The target was a DUF559 domain-containing protein from Thermoplasmata.

Target sequence: MIKMEDFYLILFRNREKKEFKKRTEVEKFLREYLNLGFKEDVDFIVQYPIKGKKGSKYILDFAFPKEKLNIECDGEYWHEKCKNPEEDKERDEFLKSKGWYVLRFRSKEIKENLPEILETIRLKIKELRLI

Starting minibinder sequence: KKLSALSFLLSDEGELFFKMLIQLHKYIIRKRRKRRRRGSDDDDDDDDEIKRKFESLKREYEREVRERRRR

Co-folded model of the target and the binder:
């Protein structure tokens, strides 16, 4: 059974949280919330591999395989330092061509708007299941 | 038997649940902004207010769920 107390405790514990310093912090934060409502390895999978072009692989931060929903956590600091926007565009276009819907959230959004992000995810799953 | 966790999340009751979480989160953010202006001396009072706000929203959610289950 889903308990409001579990969501409250995470929101309360993180009410003064500064910006995430590493991508793994963002992923752990969102993963904790998803596990309050969804079941890992049943509803969604973390670090899910999908075969890309020419034998390469894409690793999805979070995947709901039944709905073909991908959720990506973009970190502000490491994104600016290490990431090429063209790679994100190419990846997302490939995934869309394979039927995946991609939701991409910045770390600031995950920190500041987590309940809204969870509602967005919930609504998208509901929509995708109707198709 | 009651709905699975996923079935609950996708239901009207799940929608109410997340709407109340959003309200709670906005309240917490408002308290954080006011604390930064005032300084830190009132931190324990703010935390108690946040807990009371959660309990109030939880009671409101529970009443609404009962009302929707009633015919």
């Amino acid at each position: 059974m889903i308990k409001m107390e579990d969501f409250y405790l995470i929101l309360f514990r993180n009410r003064e949280k500064k910006e995430f310093k590493k991508r793994t912090e963002v992923e752990k934060f969102l993963r904790e919330y998803l596990n309050l409502g969804f079941k890992e390895d049943v509803d969604f999978i973390v670090q899910y591999p999908i075969k890309g072009k020419k034998g390469s692989k894409y690793i999805l931060d979070f995947a709901f395989p039944k709905e073909k929903l991908n959720i990506e956590c973009d970190g502000e600091y490491w994104h600016e330092k290490c990431k090429n926007p063209e790679e994100d565009k190419e990846r997302d276009e490939f995934l869309k061509s394979k039927g995946w819907y991609v939701l991409r959230f910045r770390s600031k959004e995950i920190k500041e708007n987590l309940p809204e992000i969870l509602e967005t995810i919930r609504l998208k799953i509901k929509e995708l299941r109707l198709i | 038997k009651k709905l699975s966790a996923l079935s609950f999340l996708l239901s009207d009751e799940g929608e109410l649940f997340f709407k109340m979480l959003i309200q709670l989160h906005k309240y917490i953010i408002r308290k954080r902004r006011k604390r930064r202006r005032r300084g830190s001396d009132d931190d324990d009072d703010d935390d108690d207010e946040i807990k009371r706000k959660f309990e109030s929203l939880k009671r409101e959610y529970e009443r609404e769920v009962r009302e929707r289950r009633r015919r």

Nothing here was measured experimentally; both the structures and the effects on binding are computational predictions.

## Candidate 1

With F18V and R32D in helix 2, the candidate scored above the starting design and became the parent. F18 had lain against target F7, L118 and R122, whereas the smaller valine met L118 and E119. D32 gave up the arginine's hydrogen bond to the backbone of target R15 and put a negative charge near target E16. That change looked unfavorable, so a better fit at position 18 was plausible, though the contacts did not establish it.

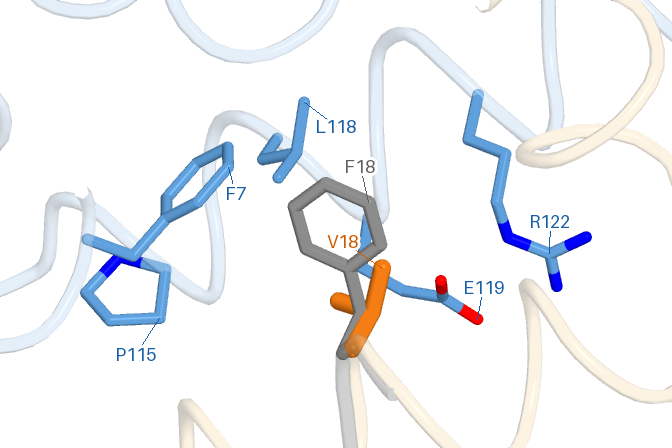
F18V beside target F7, L118, E119 and R122, with the old side chain gray, the new one orange and target residues blue. Here and below, any dashes link polar atoms that lie close in one sampled model; a bond that most other predictions lack is treated as absent in the text.

## Candidate 2

M20D in helix 2, with F54I and Y61H in helix 3, was predicted to diminish binding. All three original side chains had touched target M4, which the replacements largely abandoned. I54 also lost target E5, keeping only Y8. Uncovering the hydrophobic methionine may have been the shared cost.

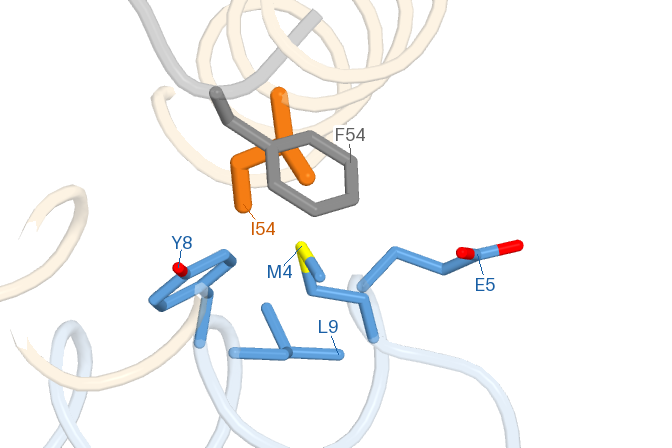
F54I with target M4, E5 and Y8.

## Candidate 3

The candidate carrying L9W in helix 1 and F17E in helix 2 was expected to be a far weaker binder. No reliable binding arrangement emerged. In the parent, L9 had nestled against target I2, G37, F38 and R122, and F17 against I2, M4 and F7. Either a bulky indole or a charged carboxylate could have disrupted this largely nonpolar patch.

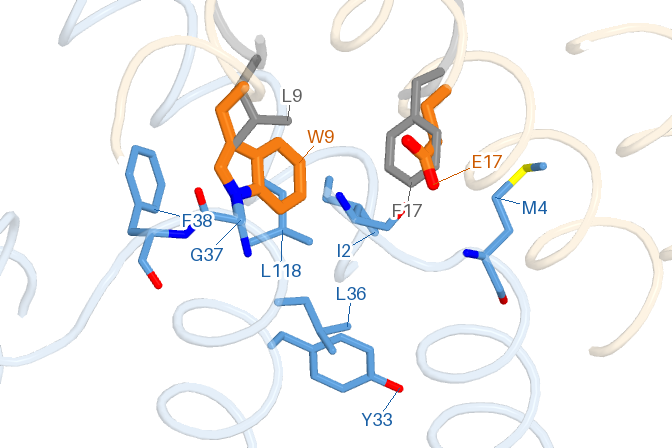
L9W and F17E with target I2, M4, G37 and F38.

## Candidate 4

L6V, L21I and Y61H, one in each helix, left predicted binding about the same. The shorter V6 lost target I125 but retained F38, D43 and R129. I21 still met target F7 and P115, and H61 still reached target M4. These conservative replacements preserved most of the packing, and the parent was kept.

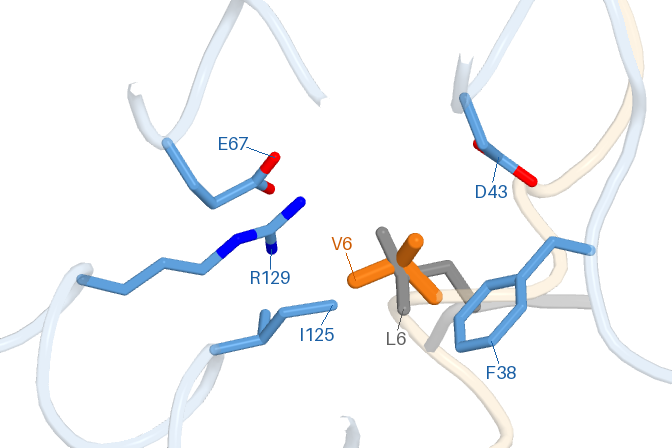
L6V with target F38, D43, I125 and R129.

## Candidate 5

L6M in helix 1 and K58Q in helix 3 were together predicted to boost binding, and both were carried forward. The flexible methionine kept target F38, D43 and I125 while exchanging R129 for the aromatic F64. Q58 lost the lysine's salt bridge to target E5 and only grazed M4. The added nonpolar contact may have helped, but neither replacement was tested alone.

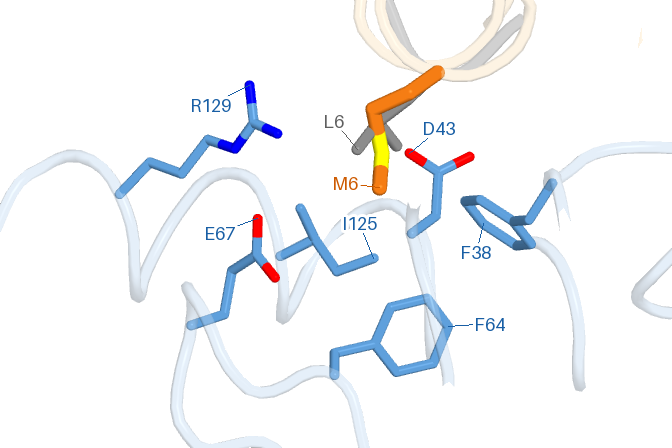
L6M with target F38, F64, I125 and R129.

## Candidate 6

Combining F17V in helix 2 with D47W in helix 3 gave a candidate that scored far below the parent. F17 had spanned target I2, K3, M4 and F7, but valine only brushed M4. W47 kept target F12 and added Y8, at the price of the salt bridge to R15. The new aromatic contact apparently could not offset these losses.

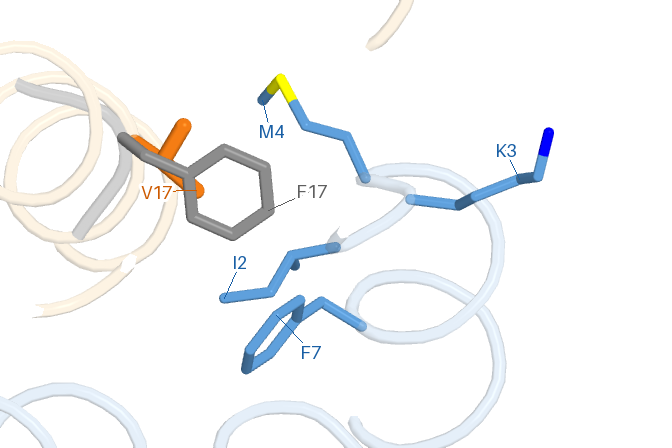
F17V with target I2, K3, M4 and F7.

## Candidate 7

A weaker binder was expected from V18G and R35Y, both in helix 2. Lacking a side chain, G18 lost target L118 and scarcely reached E119; glycine also tends to destabilize helices. Y35 made no lasting contact where arginine had formed a salt bridge with target E16.

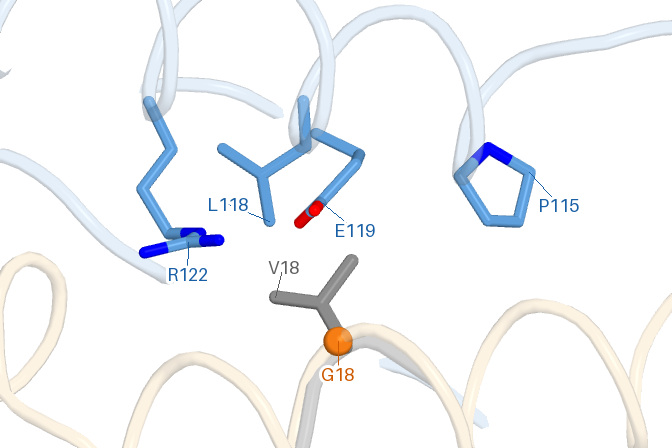
V18G with target L118, E119 and R122.

## Candidate 8

I22S in helix 2 and D47W in helix 3 were predicted to diminish binding sharply. The complex could not be modelled with confidence, leaving only the old contacts as clues. Serine offered little of the nonpolar surface that I22 had set against target P115 and E116, and tryptophan could not replace the charge that paired with target R15.

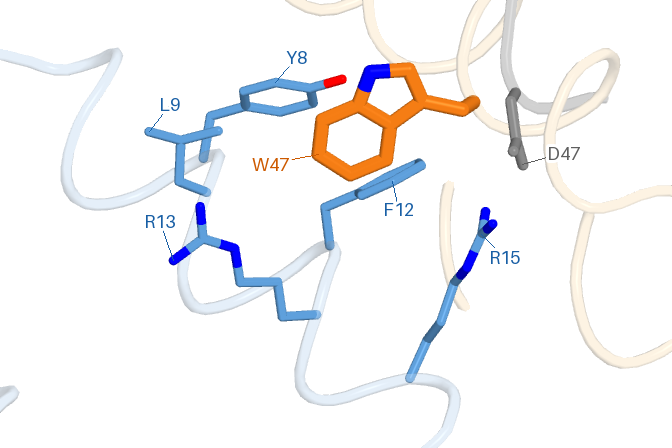
D47W laid onto the parent's pose, with target Y8, F12 and R15.

## Candidate 9

With M6L in helix 1 and M20Q and D32E in helix 2, the candidate scored about level with the parent and was set aside. L6 traded target F64 back for R129, and Q20 loosened its contact with target M4. The longer E32 formed a salt bridge with target R15 while remaining near the like-charged E16. Gains and losses may have cancelled, or each may have been small.

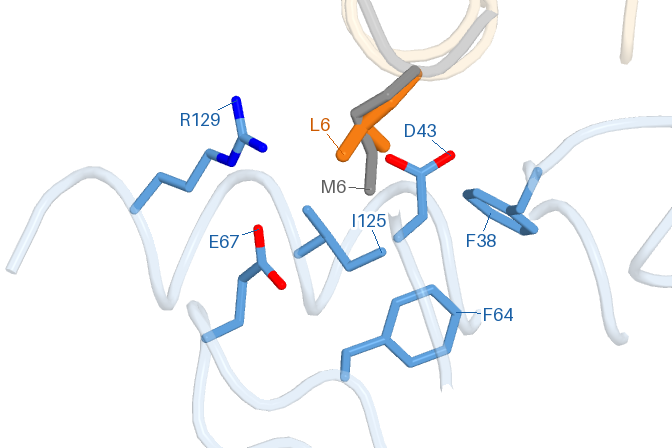
M6L with target F38, F64, I125 and R129.

## Candidate 10

The helix 2 pair F17L and L21F scored far below the parent. L17 held target I2 and M4 but lost K3 and F7, while F21 touched M4 as well as F7. The backbone hydrogen bond between binder L9 and target R122 also disappeared. Moving the aromatic ring one turn along the helix may have changed how the binder was seated.

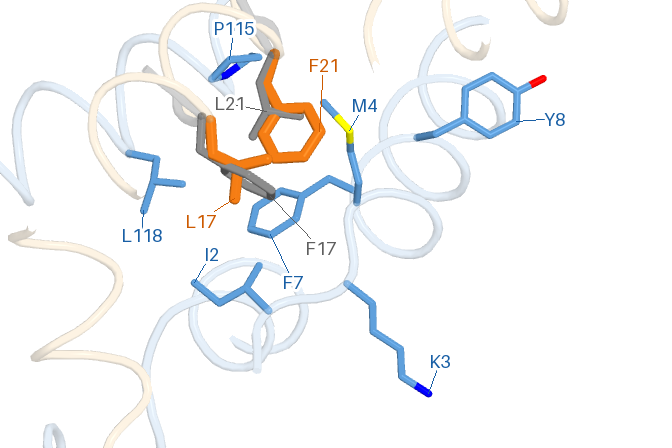
F17L and L21F with target I2, K3, M4 and F7.

## Candidate 11

M6I in helix 1, with E15W and R35N in helix 2, was expected to make a much weaker binder. I6 exchanged target F64 for R129. W15 removed a like-charge pairing with target E119 but gained no partner beyond R122. The short, neutral N35 lost the salt bridge to target E16, and binder L9 again lacked its backbone hydrogen bond. The cost could not be assigned to one replacement.

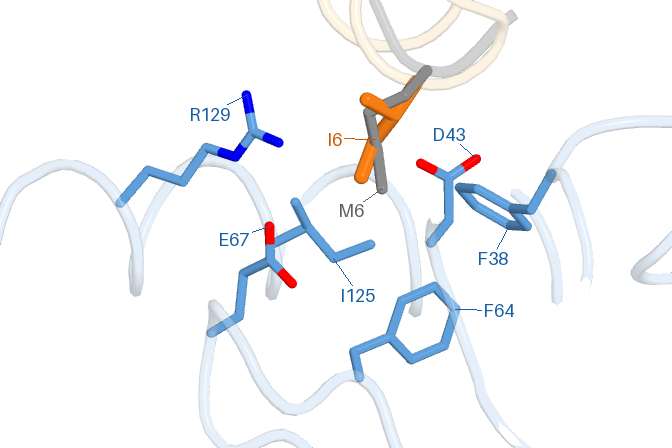
M6I with target F38, F64, I125 and R129.

## Candidate 12

R35K in helix 2 and D47P in helix 3 were predicted to diminish binding greatly. Although still positive, K35 did not maintain the arginine's contact with target E16. P47 lost the salt bridge to target R15 and only skimmed Y8 and F12; proline may also have distorted the helix. A new salt bridge from binder D32 to target R15 did not rescue the candidate.

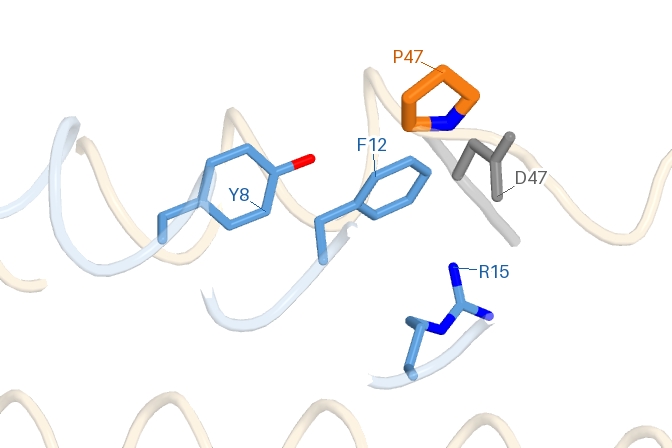
D47P with target Y8, F12 and R15.

## Candidate 13

The candidate with F17Y in helix 2 and D47E in helix 3 scored far below the parent. Y17 formed hydrogen bonds to the backbone of target K3 and M4 but lost contact with F7. E47 stayed against target F12 without bridging to R15, which instead paired with binder D43. Even chemically similar side chains seemed to miss the geometry these sites required.

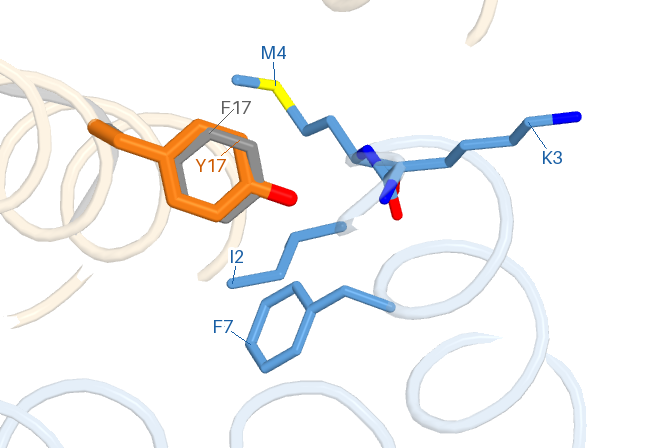
F17Y with target I2, K3, M4 and F7.

## Candidate 14

M6I and L10I in helix 1, together with F17V in helix 2, gave a candidate expected to be a weaker binder. I6 swapped target I125 for R129, and I10 lost R129 while keeping I125 and K126. V17 again left most of the phenylalanine's site empty. That vacancy was the most conspicuous loss, and it recurred here without any replacement at binder position 47.

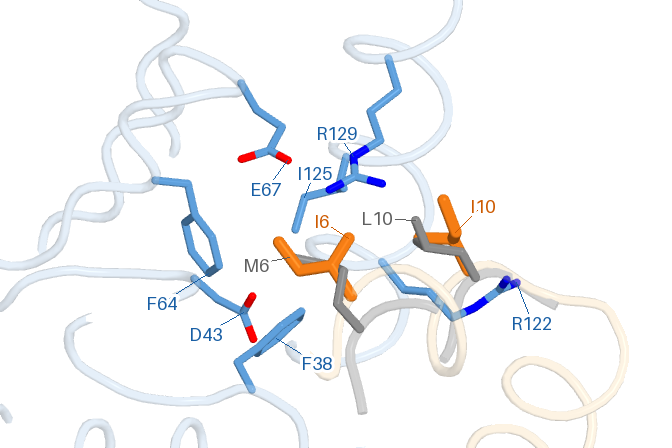
M6I and L10I with target F38, F64, I125 and R129.

## Candidate 15

A5P, F17L and S56R, one in each helix, made little difference to predicted binding, so the parent stood. P5 touched target I2 as alanine had, and position 56 remained outside the interface. L17 kept only target M4, but binder L21 gained M4 and P115, and binder E15 formed a salt bridge with target R122. Leucine was thus tolerable at position 17 in this setting, which cast suspicion on L21F or its pairing with F17L in candidate 10.

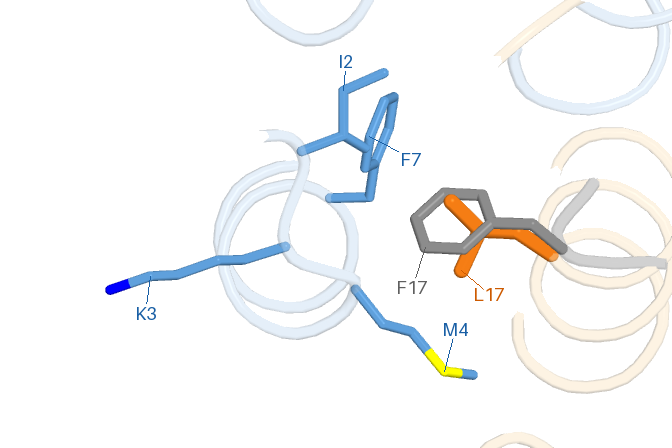
F17L with target I2, K3, M4 and F7.

## Candidate 16

A5P in helix 1, with H25Q and K34E in helix 2, scored above the parent, and this candidate took its place. Q25 gave up the histidine's contact with target L11, kept E112 and P115, and added a hydrogen bond to the E112 backbone. Nearby, binder I29 reached target E112 and binder D32 paired with target R15. P5 still met target I2, and position 34 had no persistent partner. The flexible glutamine amide offered the most visible explanation, although its effect was not isolated.

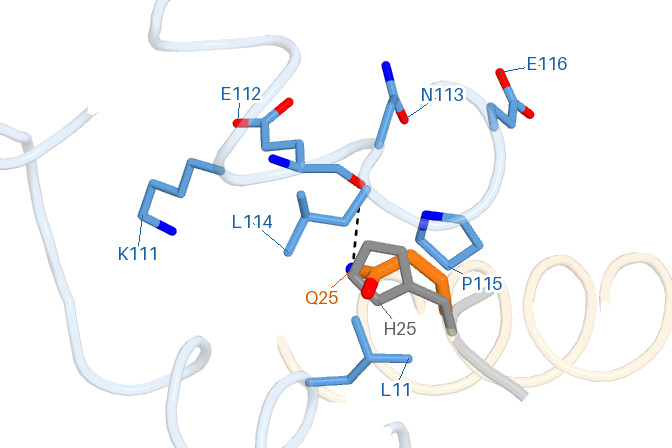
H25Q with target L11, E112 and P115.

## Candidate 17

F17Y in helix 2 and K51Q in helix 3 were expected to yield a far weaker binder. Y17 retained target I2, M4 and F7, lost K3, and hydrogen-bonded to the M4 backbone. Q51 gained a hydrogen bond to target Y8, which lysine had hardly reached, while binder D32 lost its salt bridge. The contacts did not explain so large a drop, but both tyrosine candidates fared poorly, suggesting that burying a hydroxyl here cost more than its hydrogen bonding repaid.

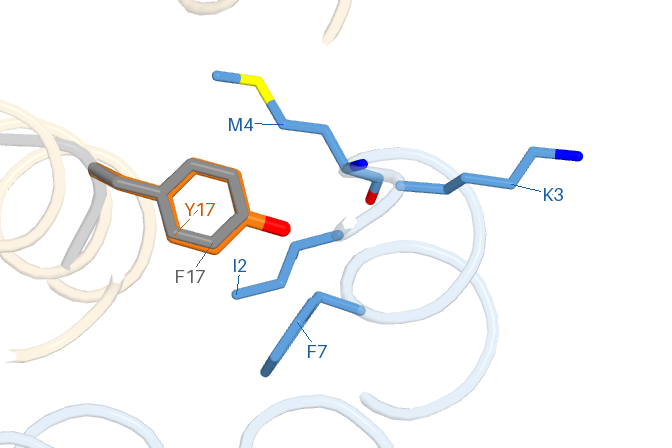
F17Y with target I2, K3, M4 and F7.

## Candidate 18

After D46V and K53E in helix 3, the candidate scored about the same as the parent and was not adopted. Neither original side chain had engaged the target; V46 just grazed target R15, and E53 stayed clear. Binder Q25 lost its backbone hydrogen bond to target E112 with no evident penalty, a caution against crediting that bond alone for the earlier gain.

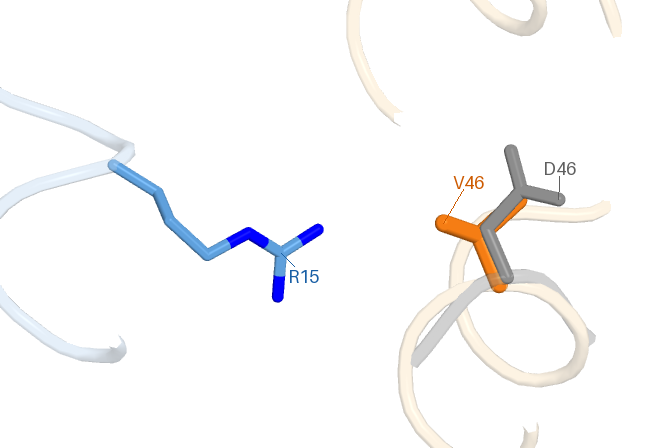
D46V with target R15.

## Candidate 19

L21W and L24W in helix 2 were predicted to diminish binding severely. No dependable model of the complex was obtained. L21 had fitted against target F7 and P115, and L24 against Y8, so two tryptophans on the same helical face probably demanded more room than was available.

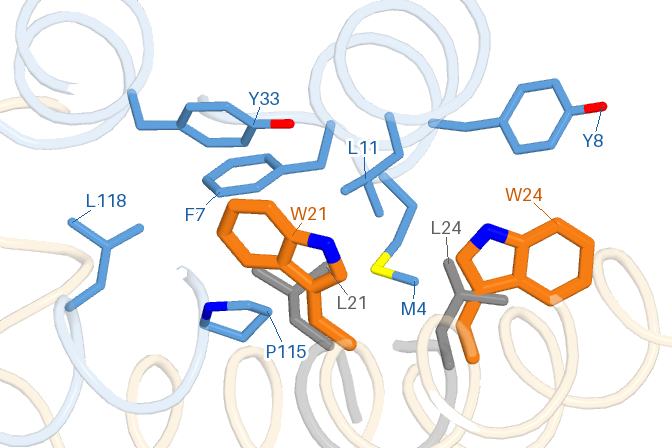
L21W and L24W with target F7, Y8 and P115.

## The final design

Candidate 16 was the best overall. It carried A5P, L6M, F18V, H25Q, R32D, K34E and K58Q, had a confidently modelled interface, and was expected to be a far stronger binder than the starting design.

Final sequence: KKLSPMSFLLSDEGELFVKMLIQLQKYIIRKDRERRRRGSDDDDDDDDEIKRKFESLQREYEREVRERRRR

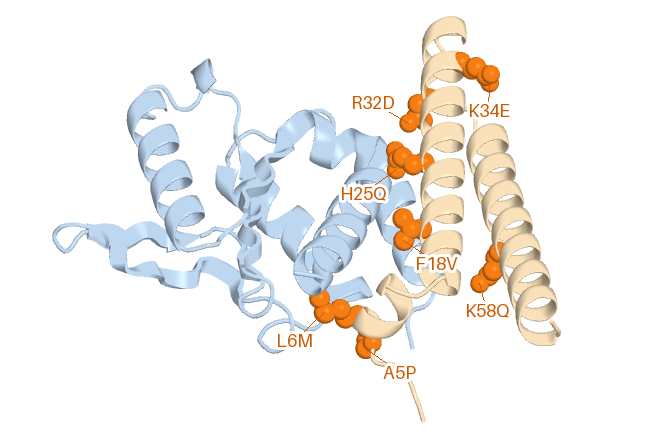
The final complex, with the target pale blue, the binder pale orange and side chains that differ from the start as orange spheres.

## What the predictions favored

The predictions favored a largely nonpolar binding face with closely matched side-chain sizes. In helix 1, binder M6, L9 and L10 covered the surface around target F38 and I125, with some latitude among aliphatic residues and methionine at position 6. In helix 2, phenylalanine at 17 gave the broadest packing against target I2, K3, M4 and F7, while medium-sized aliphatic residues suited 18, 21, 22 and 24. In helix 3, F54 covered target M4, E5 and Y8.

Among the polar positions, the favored design offered Q25 to target E112, and D32 and D47 to target R15. Every candidate that replaced binder D47 or R35 scored lower, which argued for keeping both, although other replacements always came with them.

The combinations to avoid contained valine, tyrosine or glutamate at 17, bulky aromatics at 9, 21 or 24, or very small residues at 18 or 22. Extra hydrogen bonds alone did not ensure stronger predicted binding.